Minibinder design against phosphoglycolate phosphatase

The target was phosphoglycolate phosphatase from Lactobacillaceae, possibly a single domain of it.

Target sequence: MEDFIWDFDGTLYDTYPGMVSSFVSAFKEYGITVNRKAVYRKMRQYSVGRTFDDFLLDISNDLQVKIREKYQILEKRASKNARPFVDVKEVCQKITFSGGRNFLLTHRDKKAIELLKKDDLLTFFSGFVTSEDNFPRKPNPESLQYLCNRYSINPKKAVMIGDRVLDVKAGHNAGMSGYLFDPDNLIDNSVICDKQVTKISEIL

Starting binder: SDTPEDYPPSVPETVLRAQAAIWEYVLSGGRPADPGALERELERLRRQLQQIQREQPDKPNLQKRARRKLALIDEVLADMAAQ

The predicted pose of the binder on its target:
Amino acid sequence: MEDFIWDFDGTLYDTYPGMVSSFVSAFKEYGITVNRKAVYRKMRQYSVGRTFDDFLLDISNDLQVKIREKYQILEKRASKNARPFVDVKEVCQKITFSGGRNFLLTHRDKKAIELLKKDDLLTFFSGFVTSEDNFPRKPNPESLQYLCNRYSINPKKAVMIGDRVLDVKAGHNAGMSGYLFDPDNLIDNSVICDKQVTKISEIL
Amino acid sequence: SDTPEDYPPSVPETVLRAQAAIWEYVLSGGRPADPGALERELERLRRQLQQIQREQPDKPNLQKRARRKLALIDEVLADMAAQ
């Protein structure tokens, strides 16, 4: 394996505590209590978007807009304090020093790159795709195909690494391997992935 | 191959400094704080990578890494000259 494409949320950076707390607090501000563990499970098994759709189902449109806006404010603030998972720096460095390359593929904006720089990780990365590049969301392979063309990546020697099923599917749809990082065993064992790990160090 | 090549410590250092200099230019939108200093650093790193290639001819992964970084350095230097 020569080229490693990383998701940001729940893979490079432990961002779910901040997202879940922001979600719970946004609902609580408008008098609605939601179960923190149920929120986390839905975000990990599906998405933040699906989690909002399910928890806002019977709430008025005006209140839905206010809750989403409050979440965005709180989560934007919380994300600035997110930290890399254990072993992320060591693995990215070992890939680089072994002649491999790291790439970022994230739905977040360029602030994800700023966090990589702040944590002295950016020099291990050779390229990135953020939300500002306007590719269709995973599992659509277009963003990965762009990286392959731009950086001359051989898909047969490349891997997409993420914490959700859609990350593995995006990798497979692009002709790559797909690795699943599932540190708390929330994802069903029936998911077809090329490797499933509970620690980032196990990616190598 | 999955087997790492053995390199002098200066090889990974030079590769990382080259990537850092490339990111300094790219993330500034082509407007680094000191363009003259960055240009001199990029030219120095270019020469170091070329020297590494000459000194380690039988290291195919190193040669590929050096070519990739040299191509990026040359792209940045050309863009700076066009400014």
């Amino acid at each position: 394996m020569e080229d490693f494409i990383w998701d940001f949320d729940g893979t490079l950076y432990d961002t779910y505590p901040g997202m879940v707390s922001s979600f719970v607090s946004a609902f609580k501000e408008y008098g609605i209590t939601v179960n923190r563990k149920a929120v986390y499970r839905k975000m990990r098994q599906y998405s933040v978007g699906r989690t909002f759709d399910d928890f806002l189902l019977d709430i008025s449109n005006d209140l839905q807009v206010k809750i989403r806006e409050k979440y965005q404010i709180l989560e934007k603030r919380a994300s600035k304090n997110a930290r890399p998972f254990v072993d992320v720096k060591e693995v990215c460095q070992k890939i680089t020093f072994s002649g491999g390359r790291n790439f970022l593929l994230t739905h977040r904006d360029k602030k994800a790159i700023e966090l990589l720089k702040k944590d002295d990780l950016l020099t291990f990365f050779s390229g990135f795709v953020t939300s500002e590049d306007n590719f269709p969301r995973k599992p659509n392979p277009e963003s990965l195909q762009y990286l392959c063309n731009r950086y001359s990546i051989n898909p047969k020697k490349a891997v997409m690494i993420g914490d959700r099923v859609l990350d593995v599917k995006a990798g497979h749809n692009a002709g790559m391997s797909g690795y699943l990082f599932d540190p708390d065993n929330l994802i069903d064992n029936s998911v077809i992935c090329d490797k499933q790990v509970t620690k980032i160090s196990e990616i190598l | 191959s999955d087997t790492p090549e053995d390199y002098p410590p200066s090889v990974p250092e030079t590769v990382l400094r080259a990537q850092a200099a490339i990111w300094e230019y790219v993330l500034s939108g082509g407007r680094p704080a000191d363009p003259g200093a960055l240009e001199r650093e990029l030219e120095r790193l270019r020469r170091q990578l070329q020297q590494i290639q000459r000194e380690q001819p039988d290291k195919p992964n190193l040669q590929k890494r050096a070519r990739r970084k040299l191509a990026l350095i040359d792209e940045v230097l050309a863009d700076m000259a066009a400014q």

Nothing was measured experimentally; all structures and effects on binding were computational predictions.

Step 1. When Arg68→Asp was put into the starting binder, which served as the template, predicted affinity fell. Arg68, on helix 3, had rested against target Arg101 despite their shared positive charge. An acid looked complementary, but the variant could not be placed reliably on the target, so charge alone seemed a poor guide. The swap was dropped.

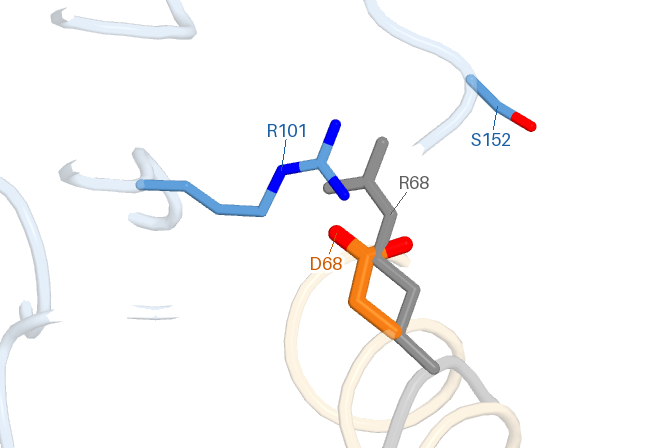
Arg68→Asp near target Arg101 and Ser152, with the old side chain gray, the new one orange and target residues blue. These views use one predicted model apiece and draw its polar contacts as dashes; the text counts only contacts that most of the models share.

Step 2. With Pro12→Met + Trp23→Leu + Arg65→Tyr applied, modelled binding was greatly reduced. No dependable complex emerged. In the template, Pro12 had touched target Phe97, and Arg65 had hydrogen-bonded to the backbone of target Thr96 and Phe97. Trp23, on helix 1, had covered target Leu122 and Phe125 through Phe128, bonding to the backbone of Leu122 and Phe125. Leucine lacks both the broad ring and its NH, a plausible cost, though the three swaps were not separated. None was kept.

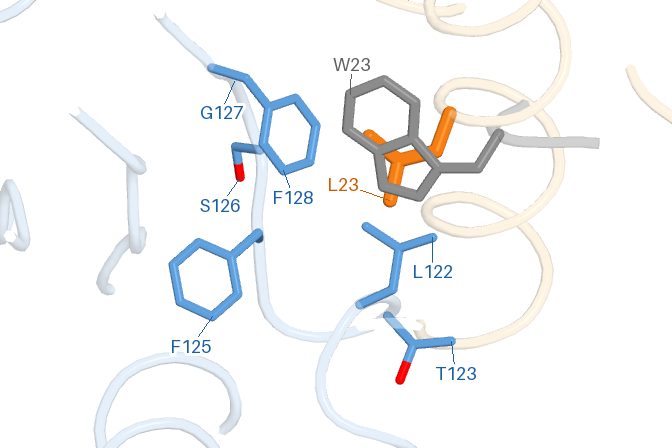
Trp23→Leu beside target Leu122, Thr123 and Phe125 through Phe128.

Step 3. Carrying Arg68→Asn, the binder was severely impaired in predicted binding relative to the template. The neutral amide removed the like-charge pairing with target Arg101, yet the binder's position became uncertain. In this template, arginine's packing may have outweighed the repulsion. Arg68 stayed.

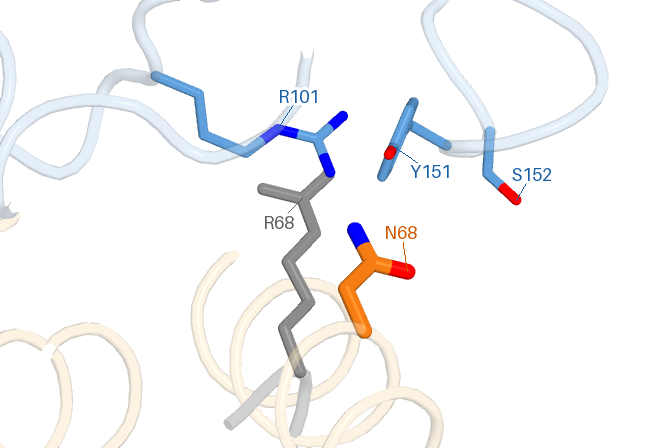
Arg68→Asn with target Arg101, Tyr151 and Ser152.

Step 4. The binder with Pro4→Asn + Lys69→Leu was expected to bind far less avidly than the template. Pro4, in the N-terminal loop, had only grazed target Ser98, as Lys69 on helix 3 had target Ser126. Such faint contacts did not explain why the variant lacked a well-defined binding mode. Both swaps were discarded.

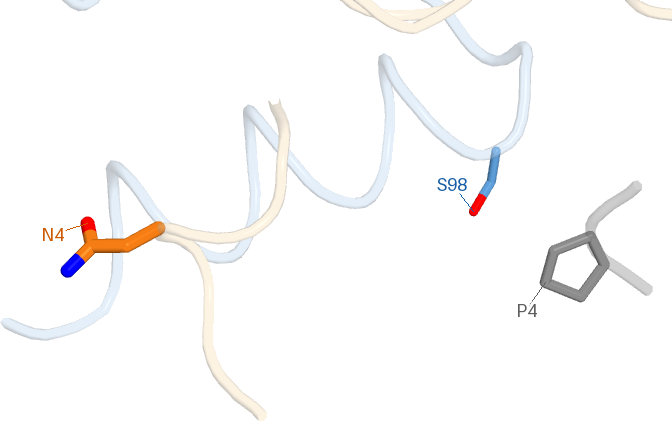
Pro4→Asn near target Ser98, with the variant laid onto the earlier design's pose.

Step 5. When Arg68→Tyr went into the binder, computed affinity dropped. Tyrosine still lay against target Arg101 and carried no repelling charge, so the contacts offered no clear reason for the loss. Preserving that packing was apparently not enough, and the template stood.

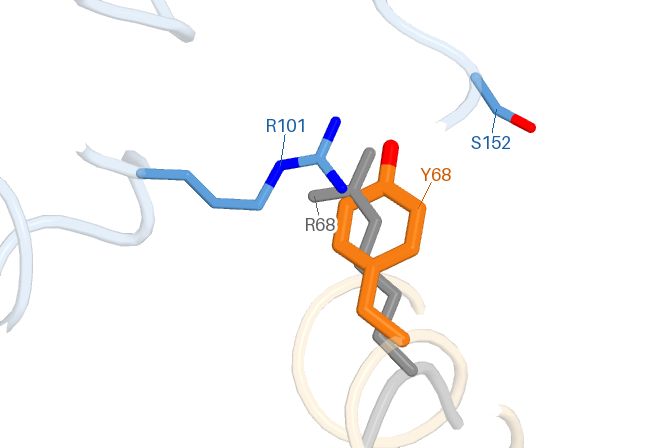
Arg68→Tyr with target Arg101 and Ser152.

Step 6. With Arg65→Ala + Asp74→Glu applied, predicted binding was greatly enhanced. Ala65 gave up arginine's hydrogen bonds to the backbone of target Thr96 and Phe97 and its contact with Gly99. Position 74, also on helix 3, had no lasting contact before or after. Elsewhere, binder Val15 met target Phe97, Asn61 met target Ser98, and Arg68 bonded to the target's Gly99 backbone, while Glu75 lost its salt bridge to target Arg150. Removing a long side chain may have let the binder settle differently, although neither swap was tested alone. This design became the template.

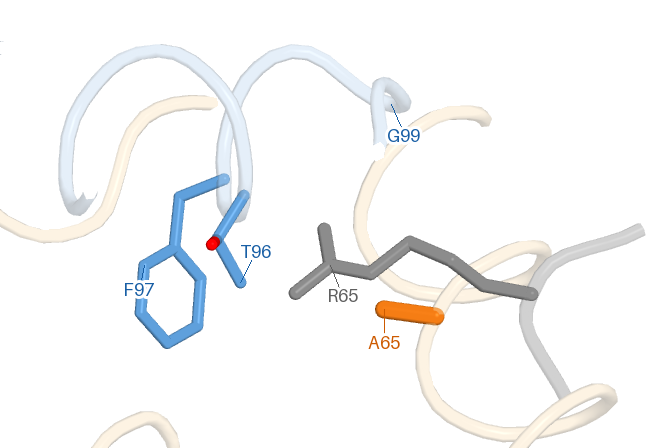
Arg65→Ala beside target Thr96, Phe97 and Gly99.

Step 7. Carrying Asp2→Ala, the binder was computed to be weaker than the template. Asp2, in the loop, had brushed target Phe97, whereas alanine made no persistent contact. Binder Asn61 gained a hydrogen bond to the target's Ser98 backbone, so the contacts left the decline unexplained. Asp2 was retained.

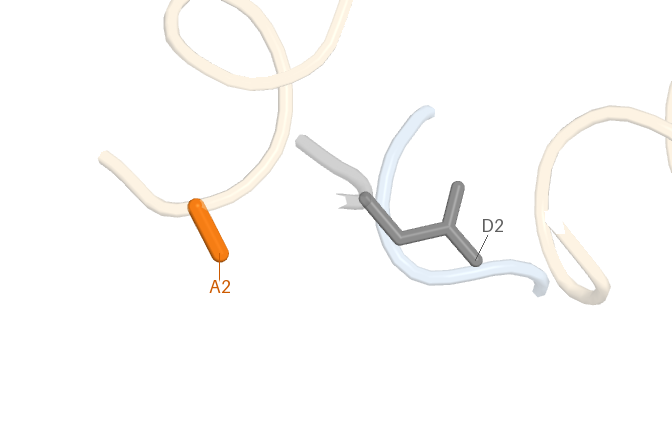
Asp2→Ala, with the old binder laid onto the new pose and no target residue near enough to draw.

Step 8. The binder with Pro12→Ile was predicted to bind more avidly than the template. Both residues sat against target Phe97 from helix 1, but the variant also brought binder Tyr7 onto that ring. Binder Lys64 and Arg68 gained hydrogen bonds to the backbone of target Gly99 and Gly100, respectively. A larger, branched hydrocarbon probably suited the aromatic surface, and removing proline may have freed the nearby backbone. The swap was carried forward.

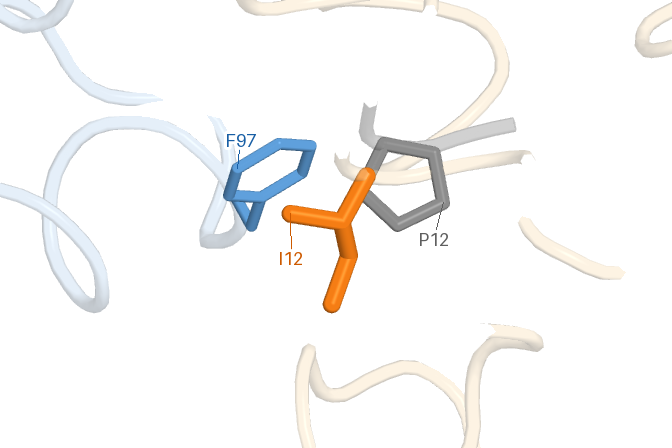
Pro12→Ile against target Phe97.

Step 9. When Pro4→Ile + Ser10→Ala + Arg68→Asn were introduced, predicted affinity rose. Pro4 had by then been lying against target Lys94 and Phe97; Ile4 lay against Gln93 and Phe97. Position 10 stayed out of the interface. Asn68 kept the bond to target Gly99 and the contact with Arg101, shedding the charge repulsion along with the bond to Gly100. Binder Gln19 gained a bond to the target's Phe125 backbone, Leu27 picked up target Ile113, and Glu75 recovered its salt bridge, while Lys64 lost its bond to target Gly99. Since Arg68→Asn alone had been very costly in step 3, either the altered template accommodated it or its companions compensated. All three entered the template.

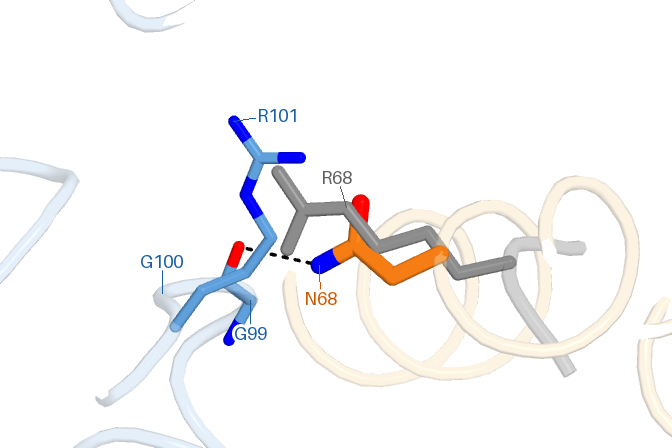
Arg68→Asn with target Gly99, Gly100 and Arg101.

Step 10. With Gln19→Trp + Trp23→Ile applied, modelled binding was sharply reduced. The variant had no trustworthy placement on the target. These helix 1 neighbours had supplied hydrogen bonds to the backbone of target Leu122 and Phe125. Isoleucine's side chain could make none, and a tryptophan one turn away apparently did not substitute. As in step 2, losing Trp23 was a likely but unisolated cause. The pair was rejected.

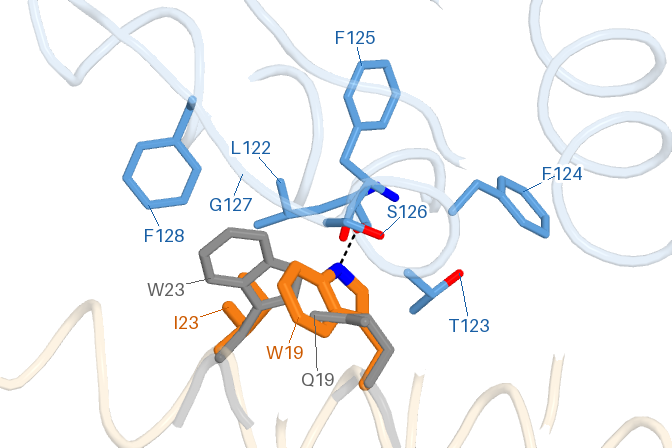
Gln19→Trp + Trp23→Ile along target Leu122 through Phe128.

Step 11. Carrying Tyr7→Asn, the binder was heavily impaired in computed binding relative to the template. The loop tyrosine had leaned on target Phe97, which the short, polar asparagine scarcely reached. This single swap suggested that position 7 needed nonpolar bulk against the ring. Tyr7 stayed.

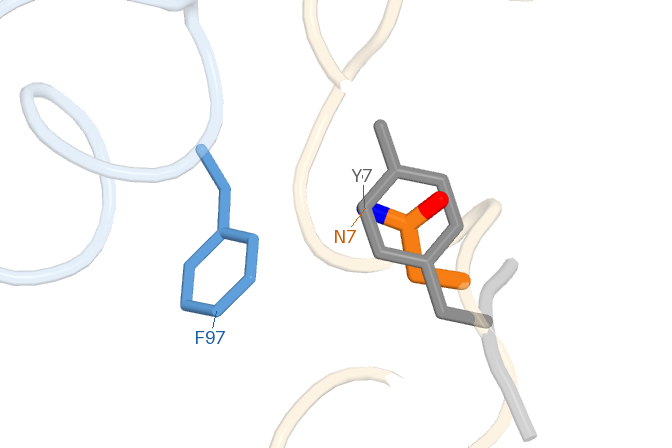
Tyr7→Asn beside target Phe97.

Step 12. The binder with Tyr7→Gln + Val15→Leu + Gln19→Met was expected to bind much less avidly than the template. Positions 7 and 15 both lost hold of target Phe97. Met19 still touched target Thr123 but had no amide to bond to the Phe125 backbone. Binder Ile4 also left target Gln93 and Leu27 left target Phe128, while Leu72 gained target Ser126. The polar residue at position 7 echoed step 11, though any of the swaps could have contributed. None was adopted.

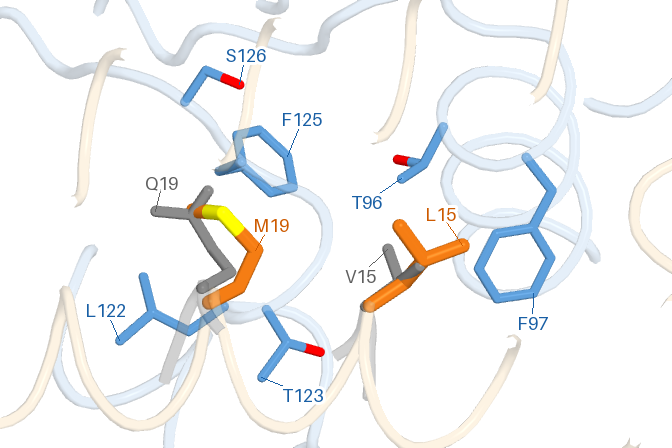
Gln19→Met + Val15→Leu with target Thr96, Phe97, Leu122, Thr123, Phe125 and Ser126.

Step 13. When Tyr7→Ile + Leu27→Ile were put in, predicted affinity roughly held. Ile7 maintained the contact with target Phe97, implying that hydrophobicity mattered more there than aromaticity. On helix 1, Leu27 had nestled against target Ile113 and Phe128, whereas Ile27 only skimmed Ile113 and Leu122. The swaps may have been neutral or may have offset each other, and the template was left unchanged.

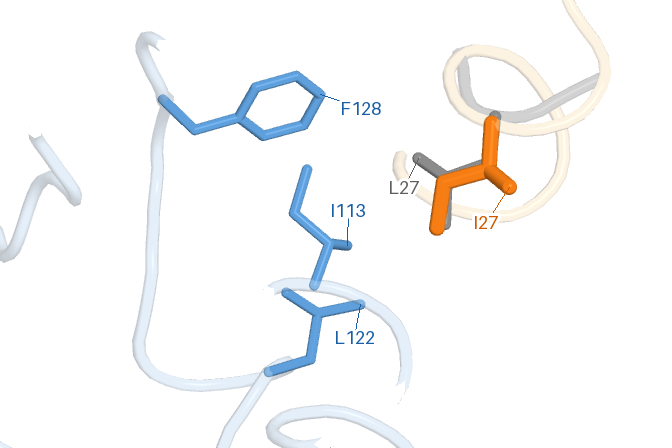
Leu27→Ile near target Ile113, Leu122 and Phe128.

Step 14. With Ile4→Phe + Val15→Trp + Gln19→His applied, computed binding was strongly reduced. Phe4 kept isoleucine's partners, Trp15 reached target Thr96 as well as Phe97, and His19 bonded to the backbone of target Leu122, Thr123 and Phe125. Binder Leu27 and Leu72 added contacts with target Lys117 and Ser126, respectively. However, binder Leu16 came off target Phe97, and Trp23 lost its packing against target Phe125 and Gly127. The bulkier rings may have displaced neighbours whose fit mattered more. The swaps were set aside.

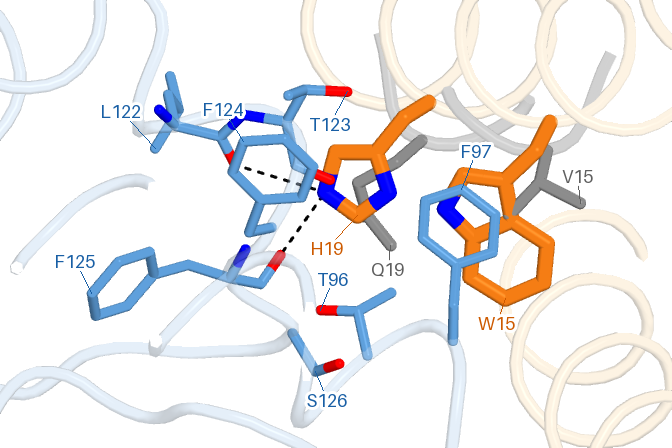
Gln19→His + Val15→Trp with target Thr96, Phe97 and Leu122 through Ser126.

Step 15. Carrying Ile4→Ala + Pro8→Ser + Leu72→Ala, the binder was essentially unchanged from the template in predicted binding. Ala4 still reached target Phe97, though not Gln93. Loop position 8 had no stable partner either way, and Ala72 on helix 3 lost only a glancing contact with target Ser126. Large side chains seemed dispensable at these sites, but with no gain, the template remained.

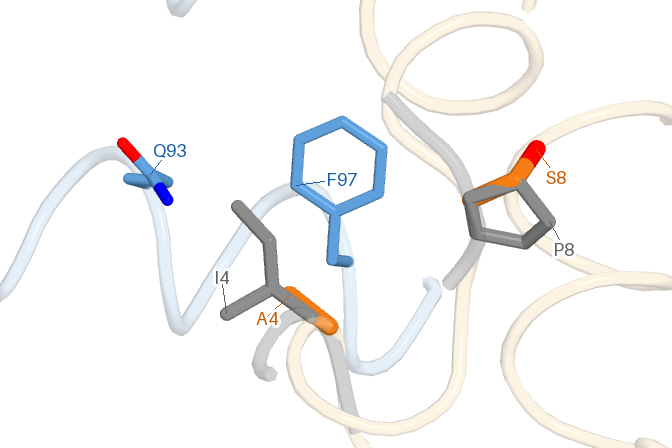
Ile4→Ala + Pro8→Ser with target Gln93 and Phe97.

The best design came from step 9 and was predicted to bind far better than the start. It carried Pro4→Ile + Ser10→Ala + Pro12→Ile + Arg65→Ala + Arg68→Asn + Asp74→Glu, and its interface was modelled with confidence.

Final binder: SDTIEDYPPAVIETVLRAQAAIWEYVLSGGRPADPGALERELERLRRQLQQIQREQPDKPNLQKAARNKLALIEEVLADMAAQ

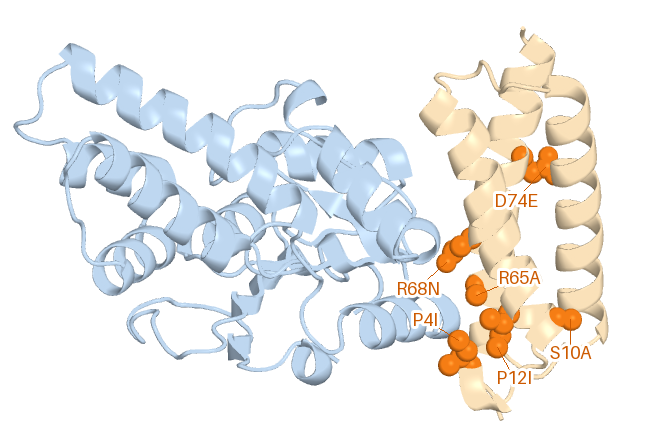
The final complex, with the target pale blue, the binder pale orange and side chains that differ from the start as orange spheres.

The predictions favored a nonpolar cluster around target Phe97, formed by binder Ile4, Tyr7, Ile12, Val15 and Leu16. Isoleucine outperformed proline at position 12, while alanine at 4 and isoleucine at 7 were tolerated alongside other swaps. Along target Leu122 through Phe128, they favored side chains that combined packing with hydrogen bonds to the backbone, namely binder Trp23 and Gln19, flanked by hydrophobic Leu27. On helix 3, the preferred design had a small residue at 65 and a polar edge: Asn61 against target Ser98, Asn68 bonded to target Gly99, and salt bridges from Lys64 to target Glu2 and from Glu75 to target Arg150.

The predictions disfavored designs that replaced Trp23, put a polar amide at position 7, or crowded positions 4, 15 and 19 with rings together. They also gave no support to choosing position 68 by charge alone, since its outcome appeared to depend on the rest of the binder.